# Mutating a minibinder against a bacterial DUF1232 domain-containing protein

The target is a DUF1232 domain-containing protein from bacteria.

Target sequence: MEEKLRKYCKETDIPQLVKRVEEKLKRTSPTMEYVRNLILDVKLFLRLLTDEEFDLKEEAKRDMVCALLYFVEEKDSIPDWFPIIGLWDDYKVVRYVKNKHADEIARYFSVTKHFIANYF

Starting binder sequence: GKLFIRELRKEIKKVKDPEEKKILELIANFLEEIFAEEGMEGPISEKEFYKMIDKVMKRYGDSMDDDLIKRVAKTLYEVWKRLQ

Here is the predicted structure of the unmutated complex.
């Protein structure tokens, strides 16, 4: 999983990445449970990366940027006939980062005045 | 659904890789149970097919590597497409 996470990882302008992620979210239909969970987790990462009042740990920031880059990148291995299966791959990468940094995400909820669970 | 399961089992008989054959047999049994519970005896719509894939991935997705996922998904899709 770490190898997958790093595949498209590069130094990235965060506002530009946010724009790319938002564009892909608009064209991602929530047709399946794992796709809906992916969408929620991507939105969570966007919030953590853009909240100017939260000092996100550098390792978590880097991994969330890499996961979002993975989400937005065009992948050669995705079958043309069944693109939804590629979202399962994105879901696994995003889920891996969410689980890896679960304590940092919990810290965000504990210090923010916003209840993140209400952002569906 | 009966026709989908019958055709899927025909395709499984052709599978040479034992790991792929075993997981597809588990998936066929799982889907047959779902179709019986939901009364899905007729043709499978595109919406129903995607819901079916969602359930398969939820149940078995973490027990397969990427290549196995692609082969399994391809088999399910081609059987479904053939019956359209």
């Amino acid at each position: 999983m770490e190898e997958k996470l790093r595949k498209y990882c590069k130094e990235t302008d965060i506002p530009q990445l946010v724009k790319r992620v938002e564009e892909k979210l608009k064209r991602t239909s929530p047709t399946m449970e794992y796709v809906r969970n992916l969408i929620l987790d991507v939105k969570l990462f966007l919030r953590l990366l853009t909240d100017e009042e939260f000092d996100l740990k550098e390792e978590a920031k880097r991994d969330m940027v890499c996961a979002l880059l993975y989400f937005v990148e065009e992948k050669d291995s995705i079958p043309d006939w069944f693109p939804i299966i590629g979202l399962w791959d994105d879901y696994k990468v995003v889920r891996y980062v969410k689980n890896k940094h679960a304590d940092e995400i919990a810290r965000y909820f504990s210090v923010t005045k916003h209840f993140i669970a209400n952002y569906f | 659904g009966k026709l989908f399961i019958r055709e899927l089992r025909k395709e499984i008989k052709k599978v040479k890789d034992p790991e792929e054959k075993k997981i597809l047999e588990l998936i066929a049994n799982f889907l047959e149970e779902i179709f019986a519970e939901e009364g899905m005896e007729g043709p499978i719509s595109e919406k129903e097919f995607y819901k079916m894939i969602d359930k398969v991935m939820k149940r078995y997705g973490d027990s397969m590597d990427d290549d196995l996922i692609k082969r399994v998904a391809k088999t399910l899709y081609e059987v479904w497409k053939r019956l359209q």

All structures and binding outcomes here come from computation, not from measurement.

## Mutant 1

How does the starting binder respond to Y to F at position 50 and I to T at position 69?

Prediction: The pair is predicted to be neutral, so the starting design remains the incumbent. On binder helix 3, F50 lies against target M32 and F82 as tyrosine does, suggesting that the hydroxyl adds little. On helix 4, the smaller T69 still reaches target I85.

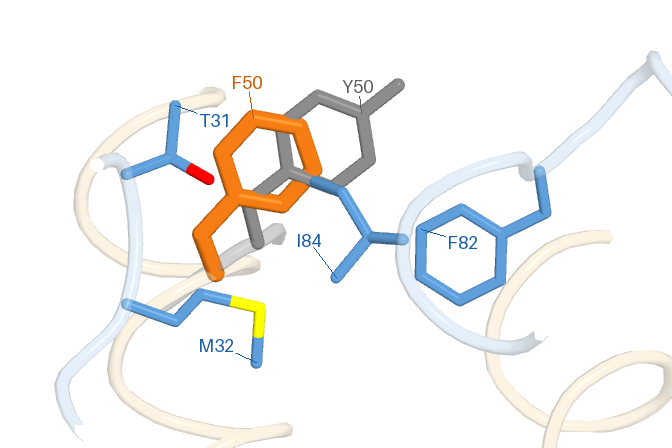
Y to F at position 50, with the old side chain gray, the new one orange, and target T31, M32, F82 and I84 blue. Only one of the repeated predictions is pictured each time, with dashes for its possible hydrogen bonds; the text follows the consensus of the predictions, so the two can differ.

## Mutant 2

What follows from M to L at position 57 and D to S at position 66?

Prediction: This mutant scores above the incumbent and replaces it. L57, on helix 3, keeps methionine's contacts with target Y34, I85 and W88. On helix 4, D66 forms salt bridges with target K4 and K92 but sits near the negative D89, whereas S66 hydrogen bonds to target K4 and D89. Relief of that repulsion may help, as may leucine's lower flexibility, but the two are not separated.

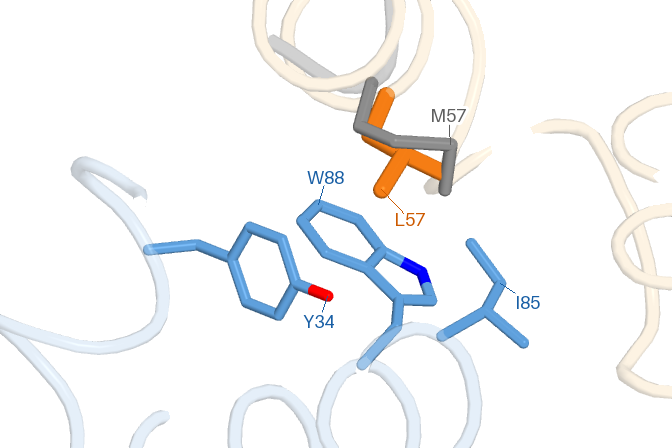
M to L at position 57, beside target Y34, I85 and W88.

## Mutant 3

What is the effect of Y to D at position 50, S to N at position 66, I to L at position 69 and Y to F at position 77?

Prediction: The set is computed to be strongly unfavorable, with no reliable model of the complex. In the incumbent, Y50 touches target F82, S66 bonds to target K4 and D89, I69 meets target I85 and W88, and Y77 rests on target W81. Replacing a ring with a short acid is the sharpest chemical change, though any of the four could contribute.

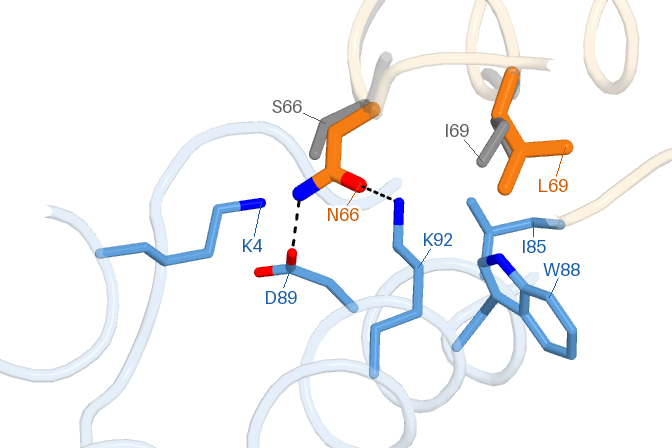
S to N at position 66 and I to L at position 69, with target K4, I85, W88 and D89.

## Mutant 4

How do L to P at position 57 and K to M at position 58 fare?

Prediction: They score far below the incumbent, and the binding mode becomes uncertain. The mutations remove the leucine lying against target Y34, I85 and W88, along with a salt bridge to target E33. Proline lacks the backbone hydrogen that a helix uses for bonding, so distortion of helix 3 is a plausible cause.

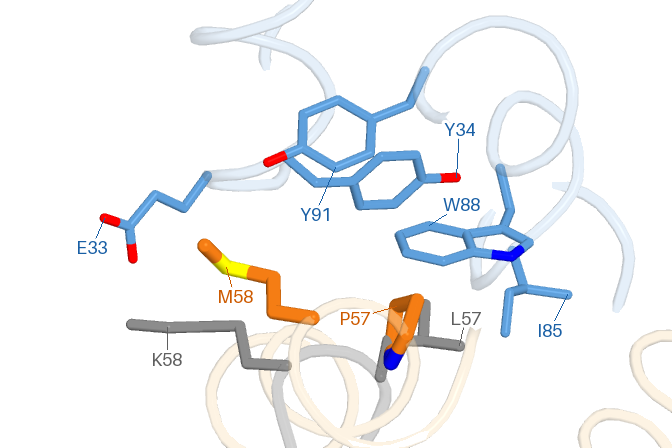
L to P at position 57 and K to M at position 58, near target E33, Y34, I85 and W88.

## Mutant 5

What happens with G to K at position 61 and Y to F at position 77?

Prediction: The mutant is far inferior by the score and cannot be placed with confidence. In the incumbent, G61 on helix 3 just grazes target W88 and K92, while Y77 leans on target W81. Lysine might crowd the tryptophan or repel target K92, but the loss of the tyrosine hydroxyl cannot be excluded.

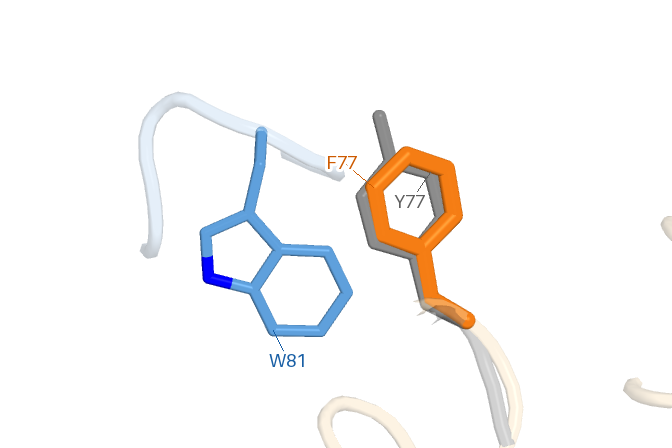
Y to F at position 77 beside target W81, with the mutant laid onto the incumbent's pose.

## Mutant 6

Where do Y to D at position 50 and D to R at position 54 leave the design?

Prediction: It scores far below the incumbent, without a dependable pose. Binder D54, on helix 3, fits against target M32 and E33 and hydrogen bonds to the E33 backbone. Arginine would remove the like-charge pairing with that glutamate, but probably cannot reproduce the backbone bond. The loss of Y50 from beside target F82 may also matter.

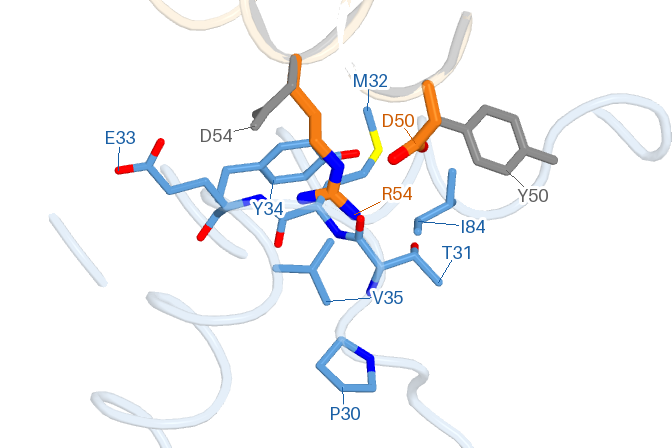
D to R at position 54 and Y to D at position 50, laid onto the incumbent's pose near target T31, M32, E33 and Y34.

## Mutant 7

What comes of M to Y at position 64 and K to F at position 70?

Prediction: The mutant scores about level with the incumbent and is not kept. Binder loop residue 64 only brushes target K92 in either form. On helix 4, position 70 exchanges hydrogen bonds to target S77 for packing against target I85, W88 and D89. Meanwhile S66 loses its bond to target K4 and I69 its contact with target I85, so gains and losses may cancel.

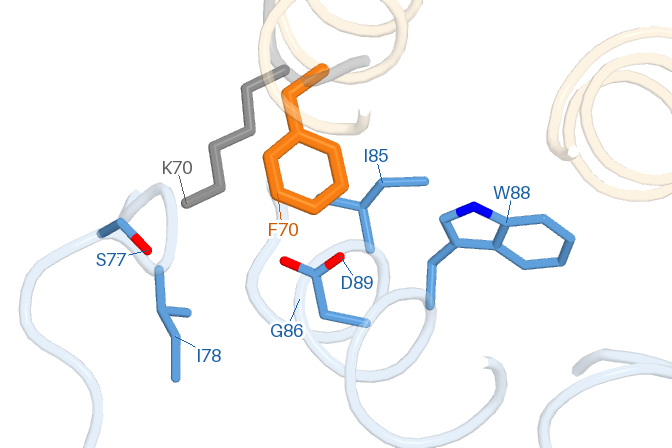
K to F at position 70, among target S77, I85, W88 and D89.

## Mutant 8

How does the binder take E to D at position 48 and I to L at position 69?

Prediction: These mutations are predicted to be neutral, and the incumbent stands. Neither acid at position 48, on helix 3, has a lasting target contact, and L69 covers target I85 and W88 as isoleucine does. Elsewhere, Y50 and I53 shift from target F82 to I84, the G61 backbone gains a hydrogen bond to target W88, and S66 loses one to target K4.

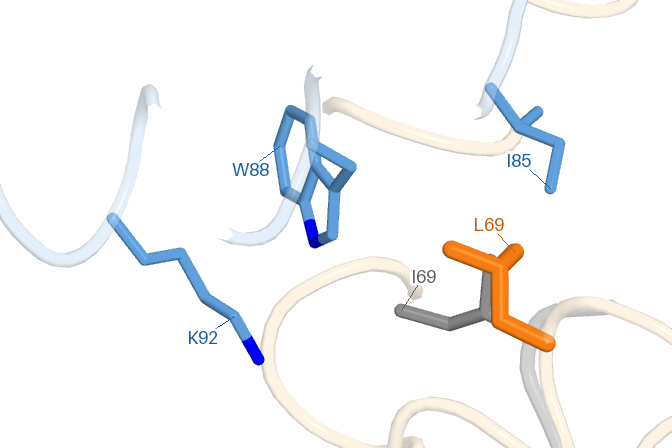
I to L at position 69, with target I85, W88 and K92.

## Mutant 9

What do L to V at position 57 and K to T at position 74 do?

Prediction: They are predicted to be highly deleterious, and no convincing complex emerges. In the incumbent, L57 reaches target Y34, I85 and W88, and K74 on helix 4 lies along target W81. Both replacements are shorter and branch next to the backbone, which could cost both packing and helix stability.

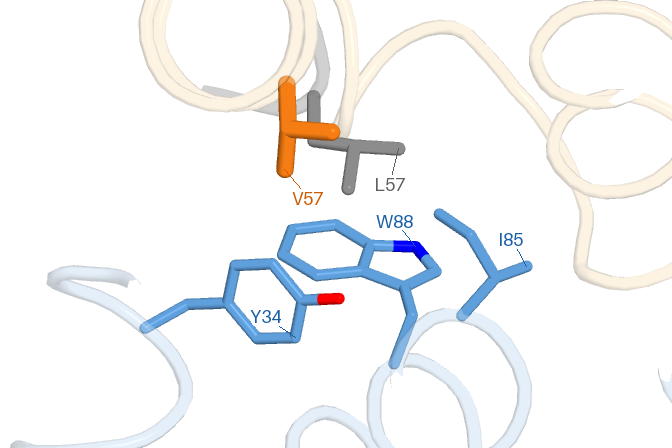
L to V at position 57, facing target Y34, I85 and W88.

## Mutant 10

What is expected from D to E at position 54 and M to F at position 64?

Prediction: The pair is computed to be very unfavorable, leaving the pose unresolved. Glutamate keeps the charge of D54, but its extra carbon may misalign the hydrogen bond to the backbone of target E33. M64 only skims target K92, and a ring is tolerated there in mutant 7, so position 54 is the likelier cause.

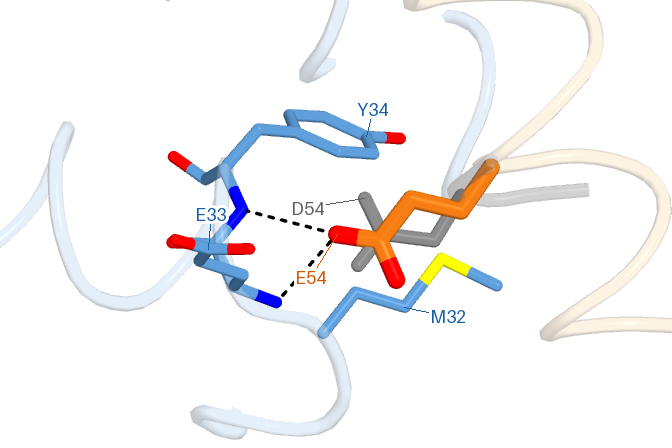
D to E at position 54, next to target M32, E33 and Y34.

## Mutant 11

How does a mutant with G to L at position 61 and S to K at position 66 compare?

Prediction: By the score it is far inferior, and its placement is unreliable. Leucine adds bulk where glycine passes close to target W88 and K92. Lysine replaces the serine that bonds to target K4 and D89, bringing positive charge near the target's own lysines. Crowding, repulsion or both could be responsible.

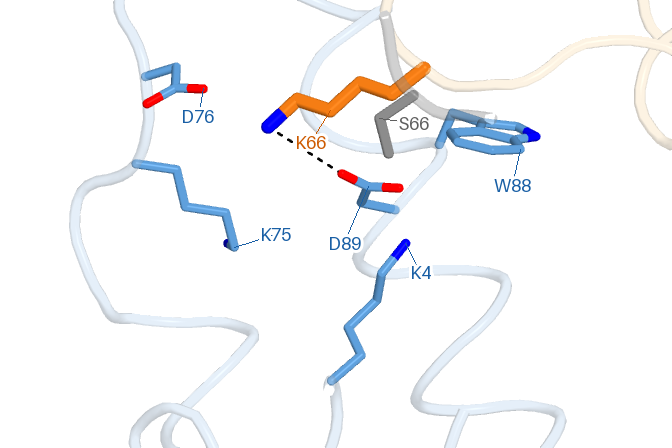
S to K at position 66, near target K4, K75, D76 and D89.

## Mutant 12

What results from E to M at position 46, Y to K at position 50, K to F at position 58 and A to G at position 73?

Prediction: The combination is predicted to be beneficial and becomes the incumbent. Position 58 trades a salt bridge with target E33 for packing against target E33, Y34, W88 and Y91, a largely aromatic patch that should suit phenylalanine. Position 50 leaves target F82 to hydrogen bond with target T31 and lie against M32. M46, on helix 3, grazes target I84 where glutamate has no steady contact, and G73, on helix 4, retains little of alanine's contact with target I85.

Binder F49 and I53 also gain contact with target I84, and D54 adds a bond to the backbone of target Y34. F58 is an appealing explanation, but its share is not isolated.

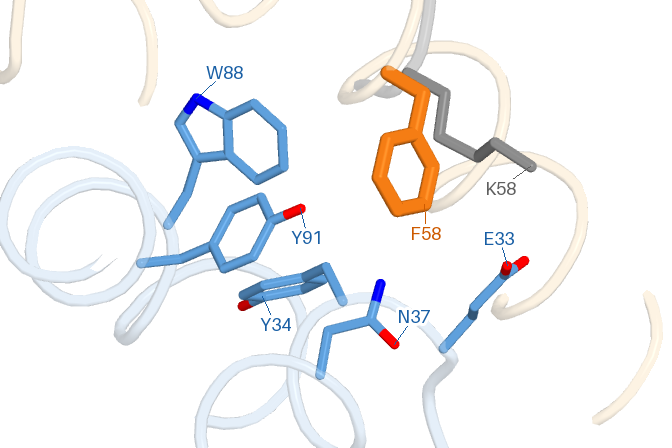
K to F at position 58, among target E33, Y34, N37, W88 and Y91.

## Mutant 13

What happens after F to D at position 58, S to R at position 66, K to L at position 70 and K to V at position 74?

Prediction: The mutant scores far below the new incumbent. D58 gives up phenylalanine's broad packing and hardly reaches target W88, which probably accounts for part of the drop. R66 rests against target K75 and D89 in place of serine's hydrogen bond, while L70 and V74 touch target W81 as the lysines do. The G61 backbone gains a bond to target K92, but K50 and D54 lose theirs to target T31 and Y34, respectively, and Y77 leaves target I84.

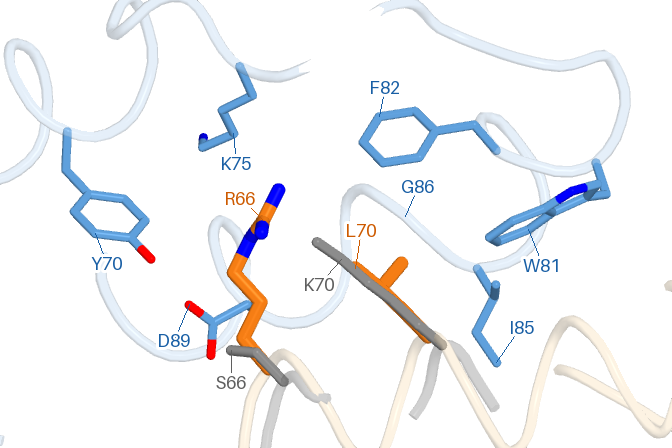
S to R at position 66 and K to L at position 70, with target K75, W81 and D89.

## Mutant 14

How do G to L at position 61 and Y to V at position 77 affect the design?

Prediction: They are computed to be strongly unfavorable, with no trustworthy bound arrangement. In the incumbent, the G61 backbone bonds to target W88, and Y77 spans target D80, W81 and I84. Leucine may block that close backbone approach, and valine is probably too small to cover the ring's surface.

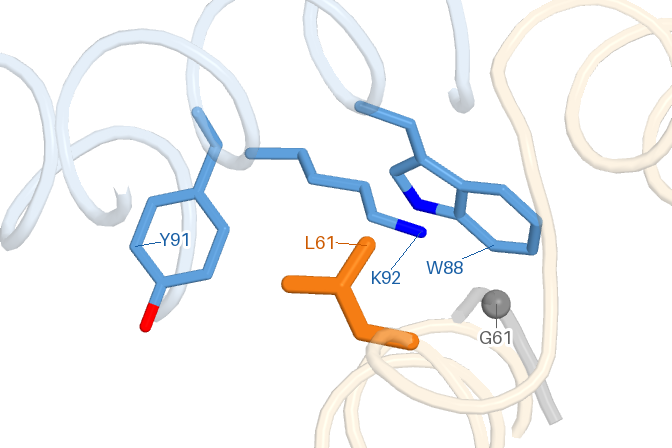
G to L at position 61, beside target W88, Y91 and K92.

## Mutant 15

What is the outcome of I to V at position 53 and L to K at position 57?

Prediction: This pair is much inferior by the score, and the model settles on no clear pose. Valine shortens the helix 3 side chain that meets target M32 and I84. Lysine puts a charge where leucine lies against target Y34 and W88, and burying it there is likely to be costly.

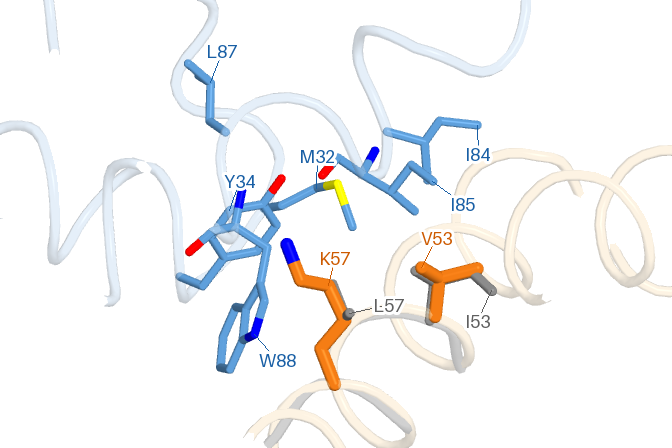
L to K at position 57 and I to V at position 53, laid onto the incumbent's pose near target M32, Y34, I84 and W88.

## Mutant 16

What follows from I to Q at position 53, D to P at position 54, I to F at position 69 and K to D at position 70?

Prediction: The set is predicted to be severely deleterious, and its contacts cannot be assigned. Proline removes the side chain that bonds to the backbone of target E33 and Y34, and may bend helix 3. Glutamine brings polarity toward target M32 and I84, phenylalanine adds bulk by target W88, and aspartate reverses the charge by target W81. Any of these could hurt.

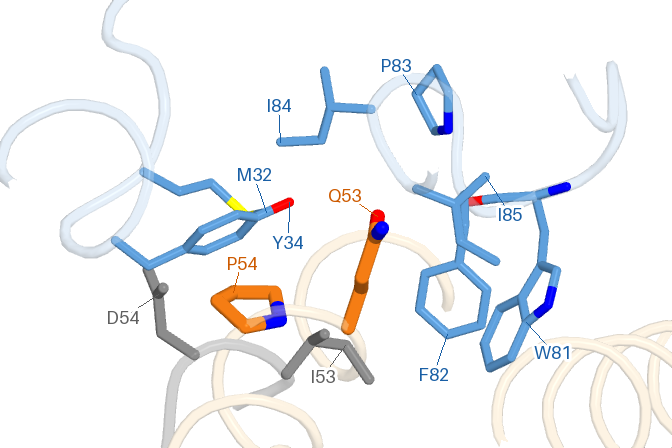
I to Q at position 53 and D to P at position 54, with target M32, Y34 and I84.

## Mutant 17

How does the design fare with K to Y at position 50, L to M at position 57, F to K at position 58 and I to A at position 69?

Prediction: It scores far below the incumbent and lacks a credible pose. The mutations remove the lysine bonded to target T31 and alter L57, F58 and I69, all of which touch target W88. Thinner packing around that tryptophan may be the cause. Yet Y50, M57 and K58 all occur in the starting interface, so their effect probably depends on their neighbors.

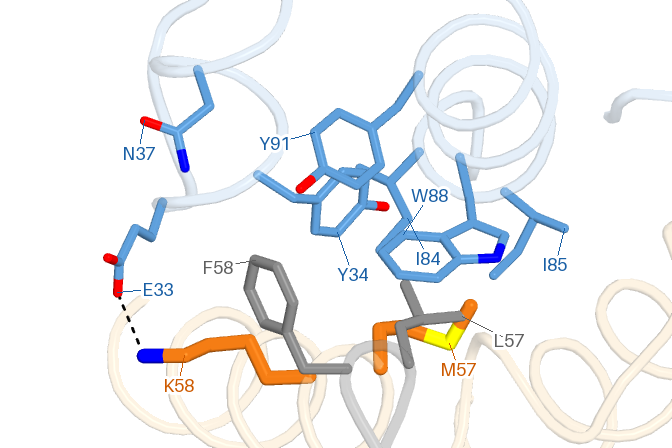
L to M at position 57 and F to K at position 58, near target E33, Y34, W88 and Y91.

## Mutant 18

What comes of I to V at position 53, L to M at position 57, F to K at position 58 and S to D at position 66?

Prediction: Together they are computed to be highly unfavorable, with the complex left undefined. Valine offers less surface to target M32 and I84, the leucine and phenylalanine against target Y34 and W88 are replaced, and an acid returns where serine bonds to target D89. Lost packing and renewed repulsion may add up.

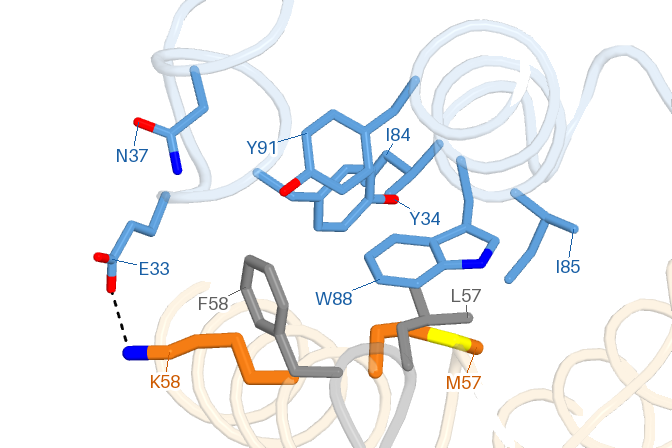
F to K at position 58 and L to M at position 57, facing target Y34, I85, W88 and Y91.

## Mutant 19

What is the effect of I to M at position 53 and I to L at position 69?

Prediction: The mutant is superior by the score, and both mutations are kept. M53 holds isoleucine's contact with target I84 but leaves M32, while position 69 now touches target I85 as well as W88. Leucine may fit this hydrophobic surface more fully. However, it is part of a neutral pair in mutant 8, so the gain could depend on M53 or on the changed surroundings.

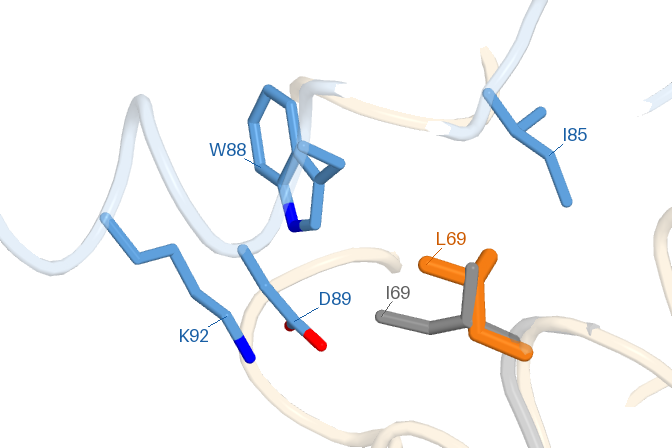
I to L at position 69, beside target I85, W88, D89 and K92.

## What the target wants from a binder

The best design is mutant 19, which scores far above the start and carries the mutations of mutants 2, 12 and 19.

Final binder sequence: GKLFIRELRKEIKKVKDPEEKKILELIANFLEEIFAEEGMEGPISMKEFKKMMDKVLFRYGDSMDSDLLKRVGKTLYEVWKRLQ

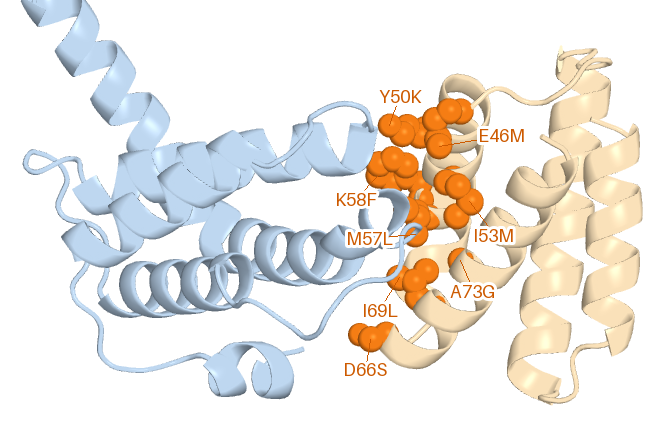
The final complex, with the target pale blue, the binder pale orange, and side chains that differ from the start as orange spheres.

The predictions favor hydrophobic side chains over target Y34, I84, I85, W88 and Y91. Binder L57 and L69 share target I85 and W88, F58 lies among the target's aromatic rings, and F49 and M53 cover target I84. On helix 4, the long chains of K70 and K74 and the ring of Y77 meet target W81.

Around this core, they favor aspartate at binder position 54 for the backbone of target E33 and Y34, glycine at 61 for a close approach to target W88, and a small, neutral hydrogen bonder at 66 beside target D89. Binder K50 bonds to target T31, and binder D62 pairs with target R95.

The predictions argue against proline in helix 3, acids at 50 or 58, a charged or shortened residue at 57, bulk at 61, long basic side chains at 66, and replacing D54 or Y77 even with close relatives. Each of these appears only alongside other mutations, so the advice for any single position remains an inference.